Designing a minibinder against bacterial integration host factor subunit beta

Target sequence: MTKSDLIAKVAEHIPGSRKRDAEVIVNTIFDRMVEALAQGDRIEIRGFGSFHLRQRDSRIGRDPKTGAKVEVASKKVPFFKAGKELRQRVDKGHEKAQNAAAAAAPSGDTPPPTPGNFGPSE

Starting binder sequence: SSEEEERRARLAFLIIGLEGAIAWELIKGSSKEEARLIYRLFRYEALEILREFEVEDPEVKEQAEKIIELLEAAAQ

A model of the two together, with the target as the first chain:
Amino acid sequence: MTKSDLIAKVAEHIPGSRKRDAEVIVNTIFDRMVEALAQGDRIEIRGFGSFHLRQRDSRIGRDPKTGAKVEVASKKVPFFKAGKELRQRVDKGHEKAQNAAAAAAPSGDTPPPTPGNFGPSE
Amino acid sequence: SSEEEERRARLAFLIIGLEGAIAWELIKGSSKEEARLIYRLFRYEALEILREFEVEDPEVKEQAEKIIELLEAAAQ
Repeated sequence: MTKSDLIAKVAEHIPGSRKRDAEVIVNTIFDRMVEALAQGDRIEIRGFGSFHLRQRDSRIGRDPKTGAKVEVASKKVPFFKAGKELRQRVDKGHEKAQNAAAAAAPSGDTPPPTPGNFGPSE
Repeated sequence: SSEEEERRARLAFLIIGLEGAIAWELIKGSSKEEARLIYRLFRYEALEILREFEVEDPEVKEQAEKIIELLEAAAQ
């Protein structure tokens, strides 16, 4: 996918988006991602979150067709962490849903706290 | 070939992240109904990117799904 293809997709699929606005947004983010790819390091997008690579060590796996042991080479796996602003929007949405449910209930009980842990389990 | 698969998966994930960041910026400035539409379009594109790039690594898919789920919640 090229940068022009991405700009066209943003303008085509998101109603209300001007092509000029989509172009500015895409160019800014693309330049930051190209810069981080060249460094092989952490990518941070303000207000959204960050991407980093986590090292996965080599291991022994199985060929699903033959069952034979194969070495799975070490690799780096991308990992996303949501930024503060995105997390706050998500938490506020959960509070509104809980408060709306509580307000509709005749009992008047307070809603339970939001559990809020979305990290990978392993 | 394993290195090529890793490269494709990484690139697909970064493109999904880029589209997710764009979707997030649009959601912030949108009505609730527009935000939901933006989310649906993003989700469709993200799943297509995973398919087009032949991403099979379950850890990469899990991270892409995390972004999708976060934007779903943000669009509420």

All structures and binding effects described here are computed, and none has been measured.

1. What does E48R do in the binder's second helix? Result: Predicted binding is essentially unchanged. Neither Glu48 nor Arg48 holds a steady contact with the target, which may be why reversing the charge matters so little. The starting design remains the running best.

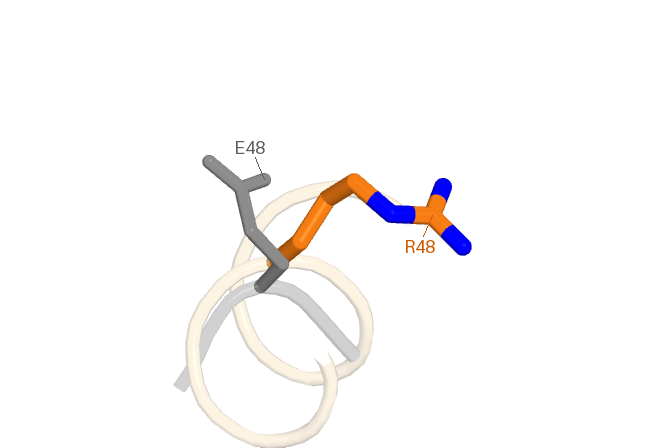
E48R, with no target residue near enough to draw; close-ups show the old side chain in gray, the new one in orange and target residues in blue. Here and below, any dashes link polar atoms that lie close in one sampled model; the text goes by what most predictions agree on, which may be fewer bonds.

2. How does G17D, in the first helix, fare? Result: The variant is expected to be a weaker binder and is dropped. The binder's Gly17 only grazes target Phe48 and Phe51, and with aspartate the complex cannot be modelled reliably. A charged side chain is probably hard to accommodate beside these aromatic rings.

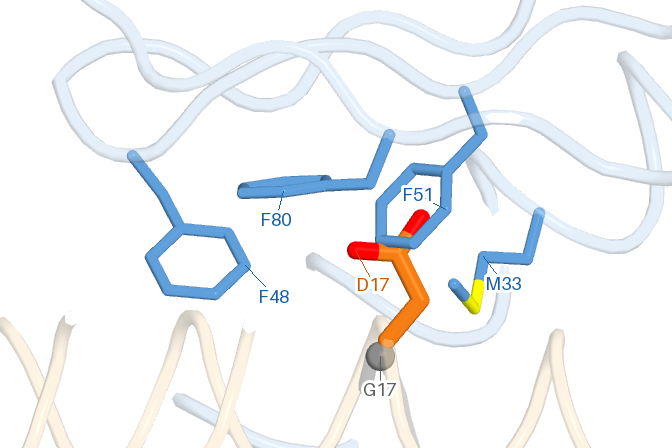
G17D laid onto the earlier design's pose, with target Met33, Phe48, Phe51 and Phe80.

3. What follows from F13L+W24Y+L70A? Result: This is a predicted loss, and it is not kept. In the running best, Phe13 rests on target Phe51, Pro78 and Phe80, and Leu70 on target Phe80 and Leu86. The binder's Trp24 hydrogen-bonds to the backbone of target Gly47 and lies against Phe48, Glu85, Leu86 and Arg89. The variant has no dependable pose. All three side chains shrink, plausibly giving up hydrophobic packing, but their effects cannot be separated.

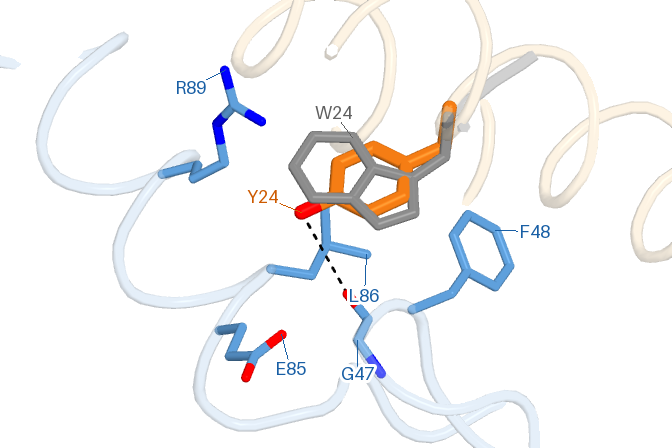
W24Y with target Gly47, Phe48, Glu85, Leu86 and Arg89.

4. Does E45N, in the second helix, change anything? Result: Modelled binding stays about level, and the running best stands. The binder's Glu45 forms a salt bridge with target Lys9, whereas Asn45 touches target Met1 and hydrogen-bonds to its backbone. One polar interaction seems to replace another of similar value.

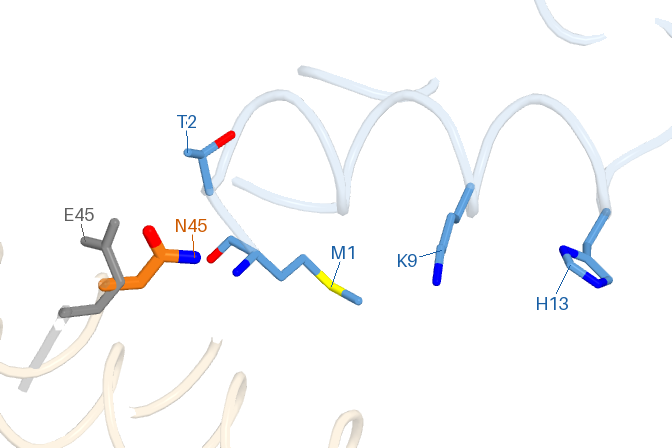
E45N with target Met1, Thr2, Lys9 and His13.

5. What happens with L14N+A21L+K28L, all in the first helix? Result: A predicted loss rules this variant out. Beforehand, the binder's Leu14 nestles against target Met33, Leu37 and Ile43, its Ala21 meets target Ile45 and Phe48, and its Lys28 forms a salt bridge with target Glu85. Afterwards, its placement is uncertain. A polar amide in a hydrophobic patch and the removal of a charge partner are both plausible costs, though no substitution is isolated.

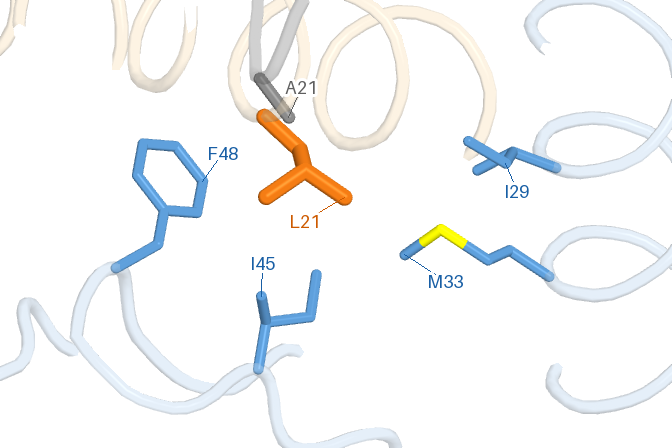
A21L with target Ile29, Met33, Ile45 and Phe48.

6. What is the effect of E19N in the first helix? Result: The variant is expected to be a stronger binder and becomes the running best. The binder's Glu19 only brushes target Met1 and Lys9, while Asn19 settles against Met1. A shorter, neutral side chain may fit better beside the start of the target chain.

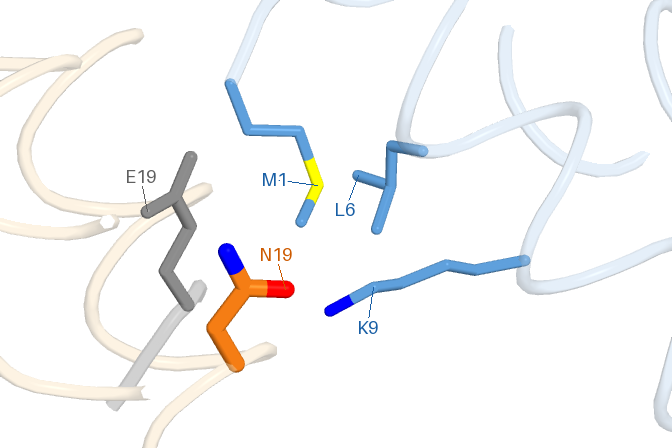
E19N with target Met1, Leu6 and Lys9.

7. How does A21I+W24V+Q76Y compare with the running best? Result: It brings a large predicted loss and is discarded. No reliable pose emerges. Valine cannot reproduce the side-chain hydrogen bond from the binder's Trp24 to target Gly47, nor its broad aromatic surface. Isoleucine adds a branched side chain where Ala21 meets target Ile45 and Phe48, while the binder's terminal Gln76 had only skimmed target Gly93. Losing tryptophan is a reasonable suspect, but it is not tested alone.

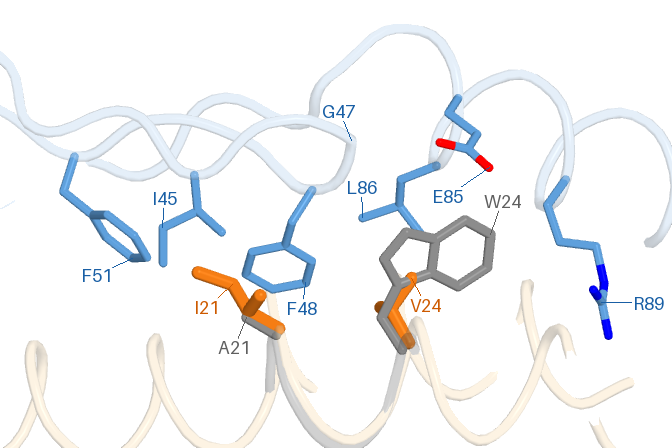
W24V and A21I laid onto the earlier design's pose, with target Ile45, Gly47, Phe48, Phe51, Glu85, Leu86 and Arg89.

8. What comes of W24Q+I27T+L70Q? Result: This variant is expected to be a much weaker binder and is set aside. Polar side chains replace the binder's Trp24, its Ile27, which scarcely reaches target Arg89, and its Leu70, which leans on target Phe80. The model can no longer place the binder with confidence. Stripping hydrophobic surface from this end of the interface is a likely cause, although each substitution's share is unknown.

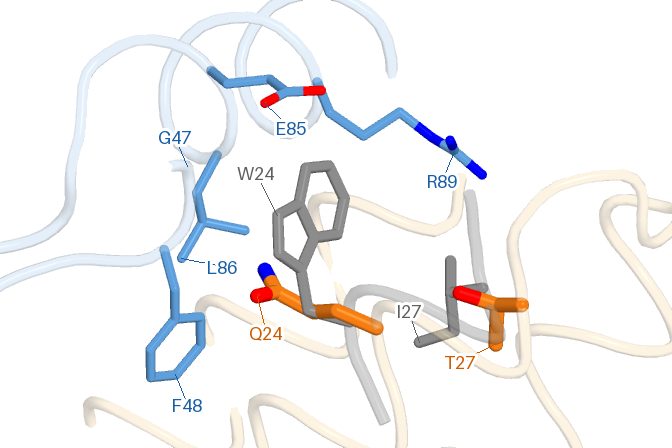
W24Q and I27T laid onto the earlier design's pose, with target Gly47, Phe48, Glu85, Leu86 and Arg89.

9. What does R10V+E45N+E48R do across the first two helices? Result: A predicted gain makes this the running best, with all three substitutions carried forward. The binder's Arg10 lies on target Leu53 and Pro78, and Val10 lies on Leu53 and Val34, a nonpolar setting suited to valine. Neither Asn45 nor Arg48 of the binder holds a steady contact. Elsewhere, binder Glu6 gains a hydrogen bond to the backbone of target Lys76, and binder Ile15 reaches target Lys3. E45N and E48R were each neutral earlier, which points toward R10V without proving it.

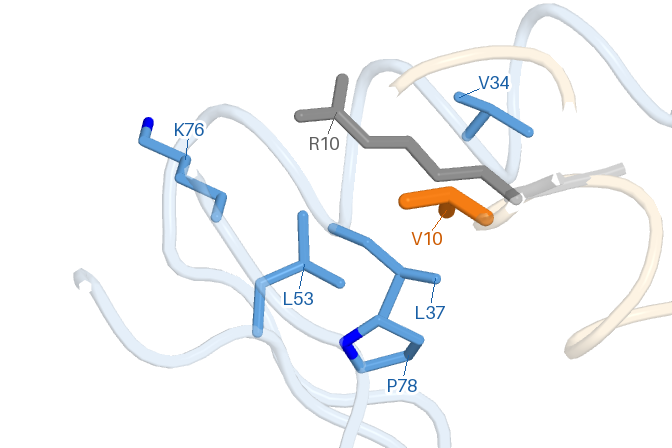
R10V with target Val34, Leu37, Leu53, Lys76 and Pro78.

10. How does A74M, late in the third helix, turn out? Result: The predicted loss is large, so alanine stays. The backbone of binder Ala74 hydrogen-bonds to target Arg89. Met74 instead presses against target Leu86, Arg89 and Val90, while the binder's Trp24 and Lys28 lose their packing with target Glu85, and its Leu70 loses target Leu86. The longer side chain appears to gain its contacts at its neighbours' expense.

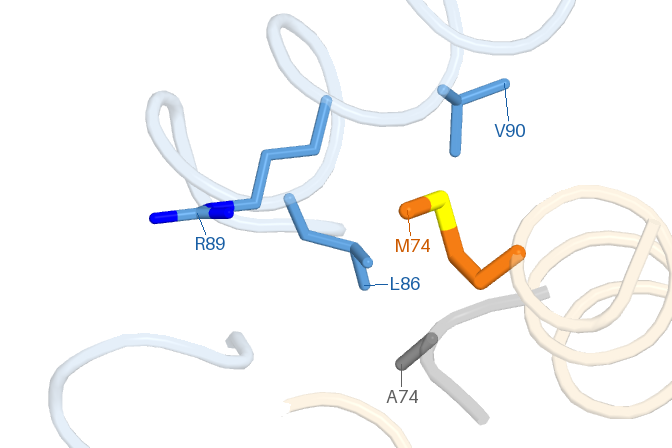
A74M with target Leu86, Arg89 and Val90.

11. What about F13I in the first helix? Result: There is no clear predicted change, and the running best is retained. The binder's Ile13 keeps target Phe51 and Pro78 but gives up Phe13's reach to Phe79 and Phe80. Binder Asp57 gains a salt bridge with target Arg56, while binder Leu18 and Glu59 lose touch with target Met33 and Val77, respectively. An aromatic ring seems dispensable at position 13.

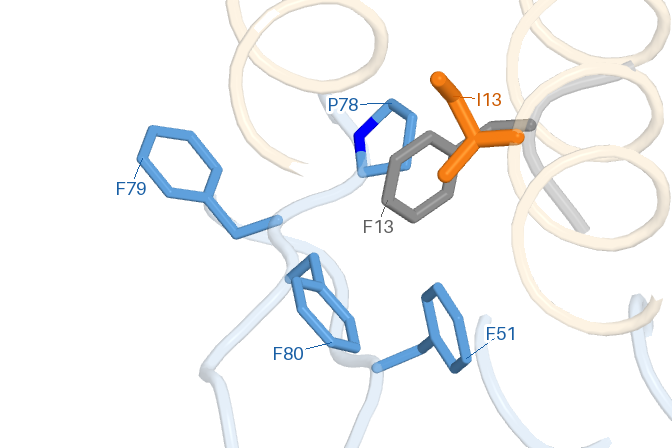
F13I with target Phe51, Pro78, Phe79 and Phe80.

12. What happens with F13I+I15F+L18F in that same helix? Result: The variant is expected to be a stronger binder, and all three substitutions enter the running best. The binder's Phe15 keeps Ile15's contacts with target Lys3 and Phe30 and adds Thr2 and Leu6. Its Phe18 keeps target Phe30 and Met33 and adds Ile45, while its Ile13 sits on target Phe51 and Pro78. Binder Arg48 now forms a salt bridge with target Asp5, and Leu71 meets target Phe48, although some packing is lost at binder positions 6, 10 and 14. Since F13I alone was neutral, the new rings probably help by covering more hydrophobic surface, but neither can be credited individually.

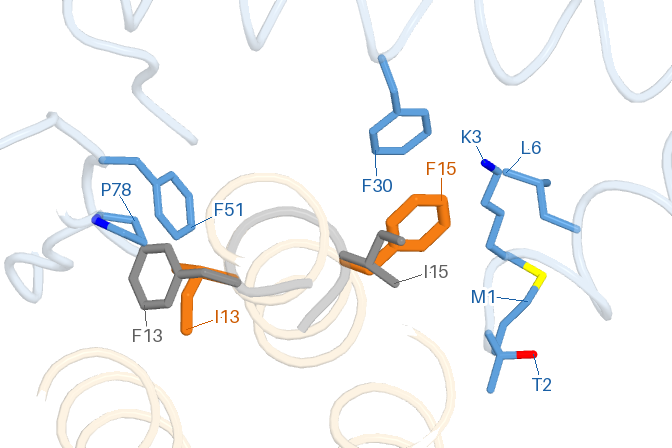
I15F and F13I with target Met1, Thr2, Lys3, Leu6, Phe30, Phe51 and Pro78.

13. Where does F18Y+L70S+A73G lead? Result: It leads to a predicted loss and is not adopted. The binder's Tyr18 retains target Phe30 but loses Met33 and Ile45. Of Leu70's target partners, Phe80, Ala82 and Leu86, Ser70 keeps only Leu86. Binder Gly73 hardly reaches target Val90, on which Ala73 rested. Hydrophobic packing thins at every changed position, so any of them could contribute.

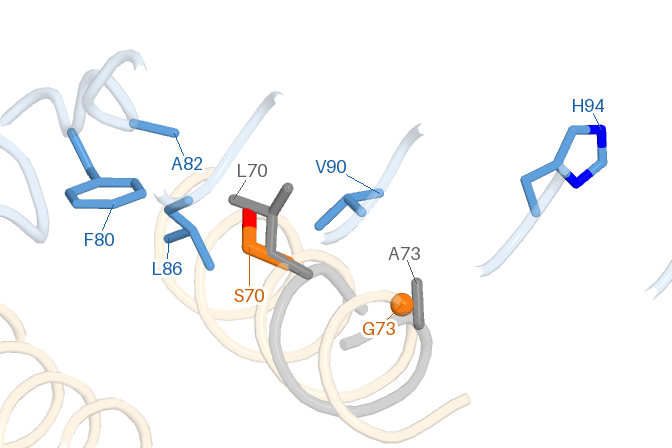
L70S and A73G with target Phe80, Ala82, Leu86, Val90 and His94.

14. What is the effect of A21W in the first helix? Result: Predicted binding is about the same, and alanine is retained. The binder's Trp21 touches target Ile45 and Phe48, just as Ala21 does. There is apparently room for a large side chain, so bulk at this position is not an obvious explanation for the earlier losses involving A21L and A21I.

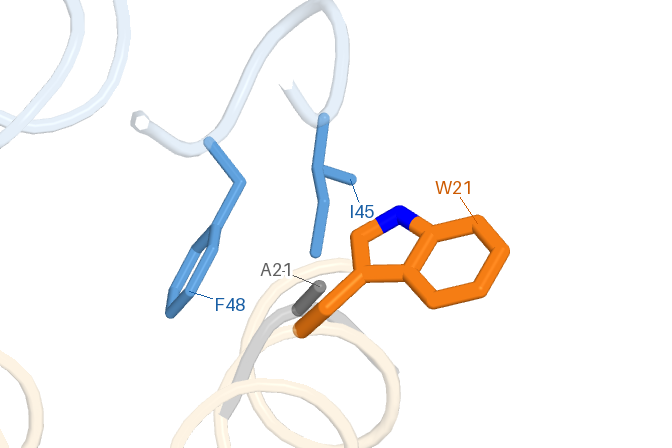
A21W with target Ile45 and Phe48.

15. How does L14H, in the first helix, fare? Result: It is expected to be a much weaker binder and is dropped. The binder's Leu14 sits among target Phe30, Leu37 and Phe51, whereas His14 touches Ile43 and Phe51, and the pose shifts. Binder Arg7 loses its salt bridge with target Asp31, and binder Leu11 leaves target Phe30 and Val34. New contacts elsewhere, such as binder Phe18 with target Ile29, do not compensate. A polar ring probably suits this hydrophobic site poorly, in keeping with the loss in the variant containing L14N.

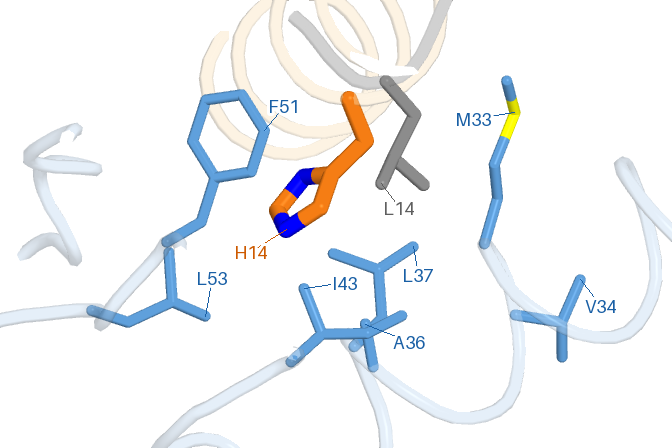
L14H with target Met33, Val34, Ala36, Leu37, Ile43, Phe51 and Leu53.

16. What does L11E do, a turn earlier in that helix? Result: The outcome is a predicted gain, giving a new running best. The binder's Leu11 lies against target Phe30 and Val34. Glu11 keeps Phe30 and forms a salt bridge with target Lys3, while binder Val10 takes over the contact with Val34. Binder Glu52 also comes against target Lys3 and hydrogen-bonds to the backbone of Ser4. Glutamate seems to suit this border, where its carbon chain can touch a ring and its charge can meet a lysine.

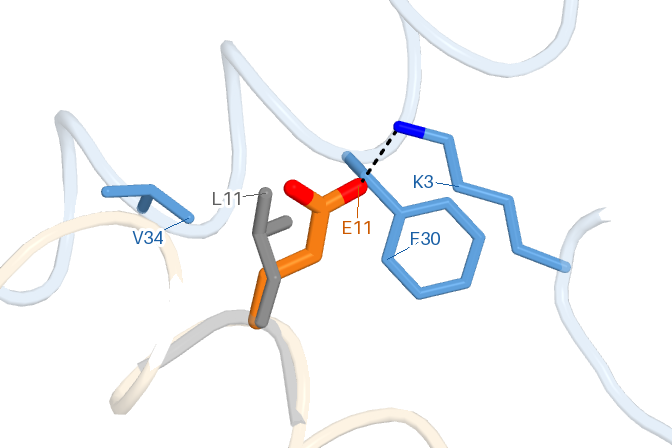
L11E with target Lys3, Phe30 and Val34.

17. What follows from E11Y+R48N+A73V? Result: This variant is expected to be a weaker binder, so the running best stands. The binder's Tyr11 keeps target Phe30 and hydrogen-bonds to Asn27, but the salt bridge with Lys3 is gone. Binder Asn48 lacks Arg48's contact with target Thr2 and its salt bridge with Asp5, and binder Ile49 and Glu52 lose contacts with target Thr2 and Lys3, respectively. Binder Val73 extends beyond target Val90 to Gly93 and His94. The looser hold on the target's N-terminal end may outweigh the added contacts, though no substitution is isolated.

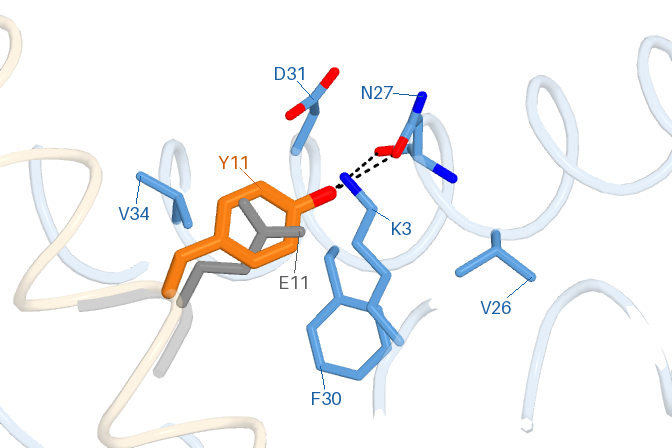
E11Y with target Lys3, Val26, Asn27, Phe30, Asp31 and Val34.

18. How does A9E+N45D+A74Y, with a substitution in each helix, compare? Result: It gives a predicted loss and is not carried forward. The binder's Glu9 gains a salt bridge with target Lys75, and its Asp45 hydrogen-bonds to the backbone of target Met1, where the old residues made only glancing contacts. Binder Tyr74, however, loses the backbone hydrogen bond to target Arg89 and only skims Glu85 and Leu86. Binder Trp24 loses its hydrogen bond to target Gly47 and its contact with Arg89, and binder Glu11 sits near the like-charged target Asp31. The resemblance to A74M suggests that bulk at position 74 is costly, but the other substitutions may contribute.

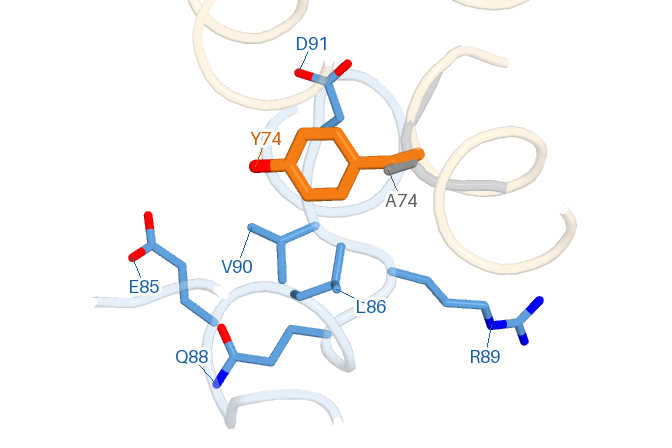
A74Y with target Glu85, Leu86, Gln88, Arg89, Val90 and Asp91.

The best design overall is variant 16, which carries R10V+L11E+F13I+I15F+L18F+E19N+E45N+E48R. It is expected to be a much stronger binder than the starting design, and its interface is modelled with confidence.

Final binder sequence: SSEEEERRAVEAILFIGFNGAIAWELIKGSSKEEARLIYRLFRYNALRILREFEVEDPEVKEQAEKIIELLEAAAQ

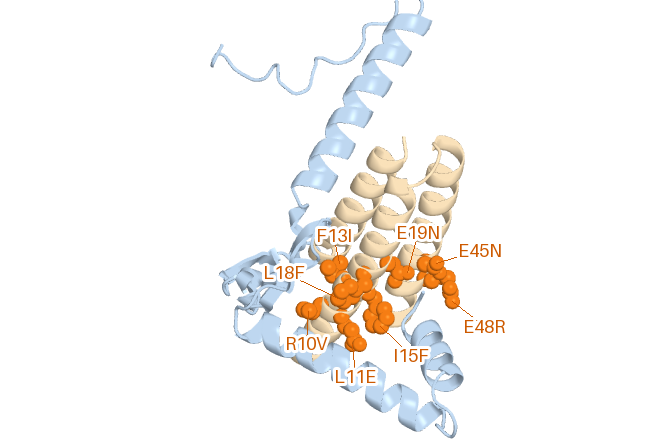
The whole final complex, with the target in pale blue, the binder in pale orange and side chains that differ from the start as orange spheres.

What does this target want from a binder? The predictions favor a hydrophobic face on the binder's first helix, covering target Phe30, Met33, Val34, Leu37, Ile45, Phe51 and Leu53. In the best design, Val10, Leu14, Phe15 and Phe18 supply much of that face, while position 13 accepts isoleucine or phenylalanine and position 21 alanine or tryptophan. They also favor keeping binder Trp24 against target Gly47 and Phe48, Leu70 against target Phe80, and the small Ala74 beside target Arg89, although Trp24 and Leu70 were only replaced in combinations.

Around this core, the predictions favor matched polar partners: binder Glu11 with target Lys3, and binder Asn19 with target Met1. The final model also pairs the binder's Arg7, Lys28 and Arg48 with the target's Asp31, Glu85 and Asp5, respectively. They disfavor polar side chains at binder position 14, aspartate in place of Gly17, bulk at position 74, and combined substitutions that strip hydrophobic surface from positions 18, 24 and 70.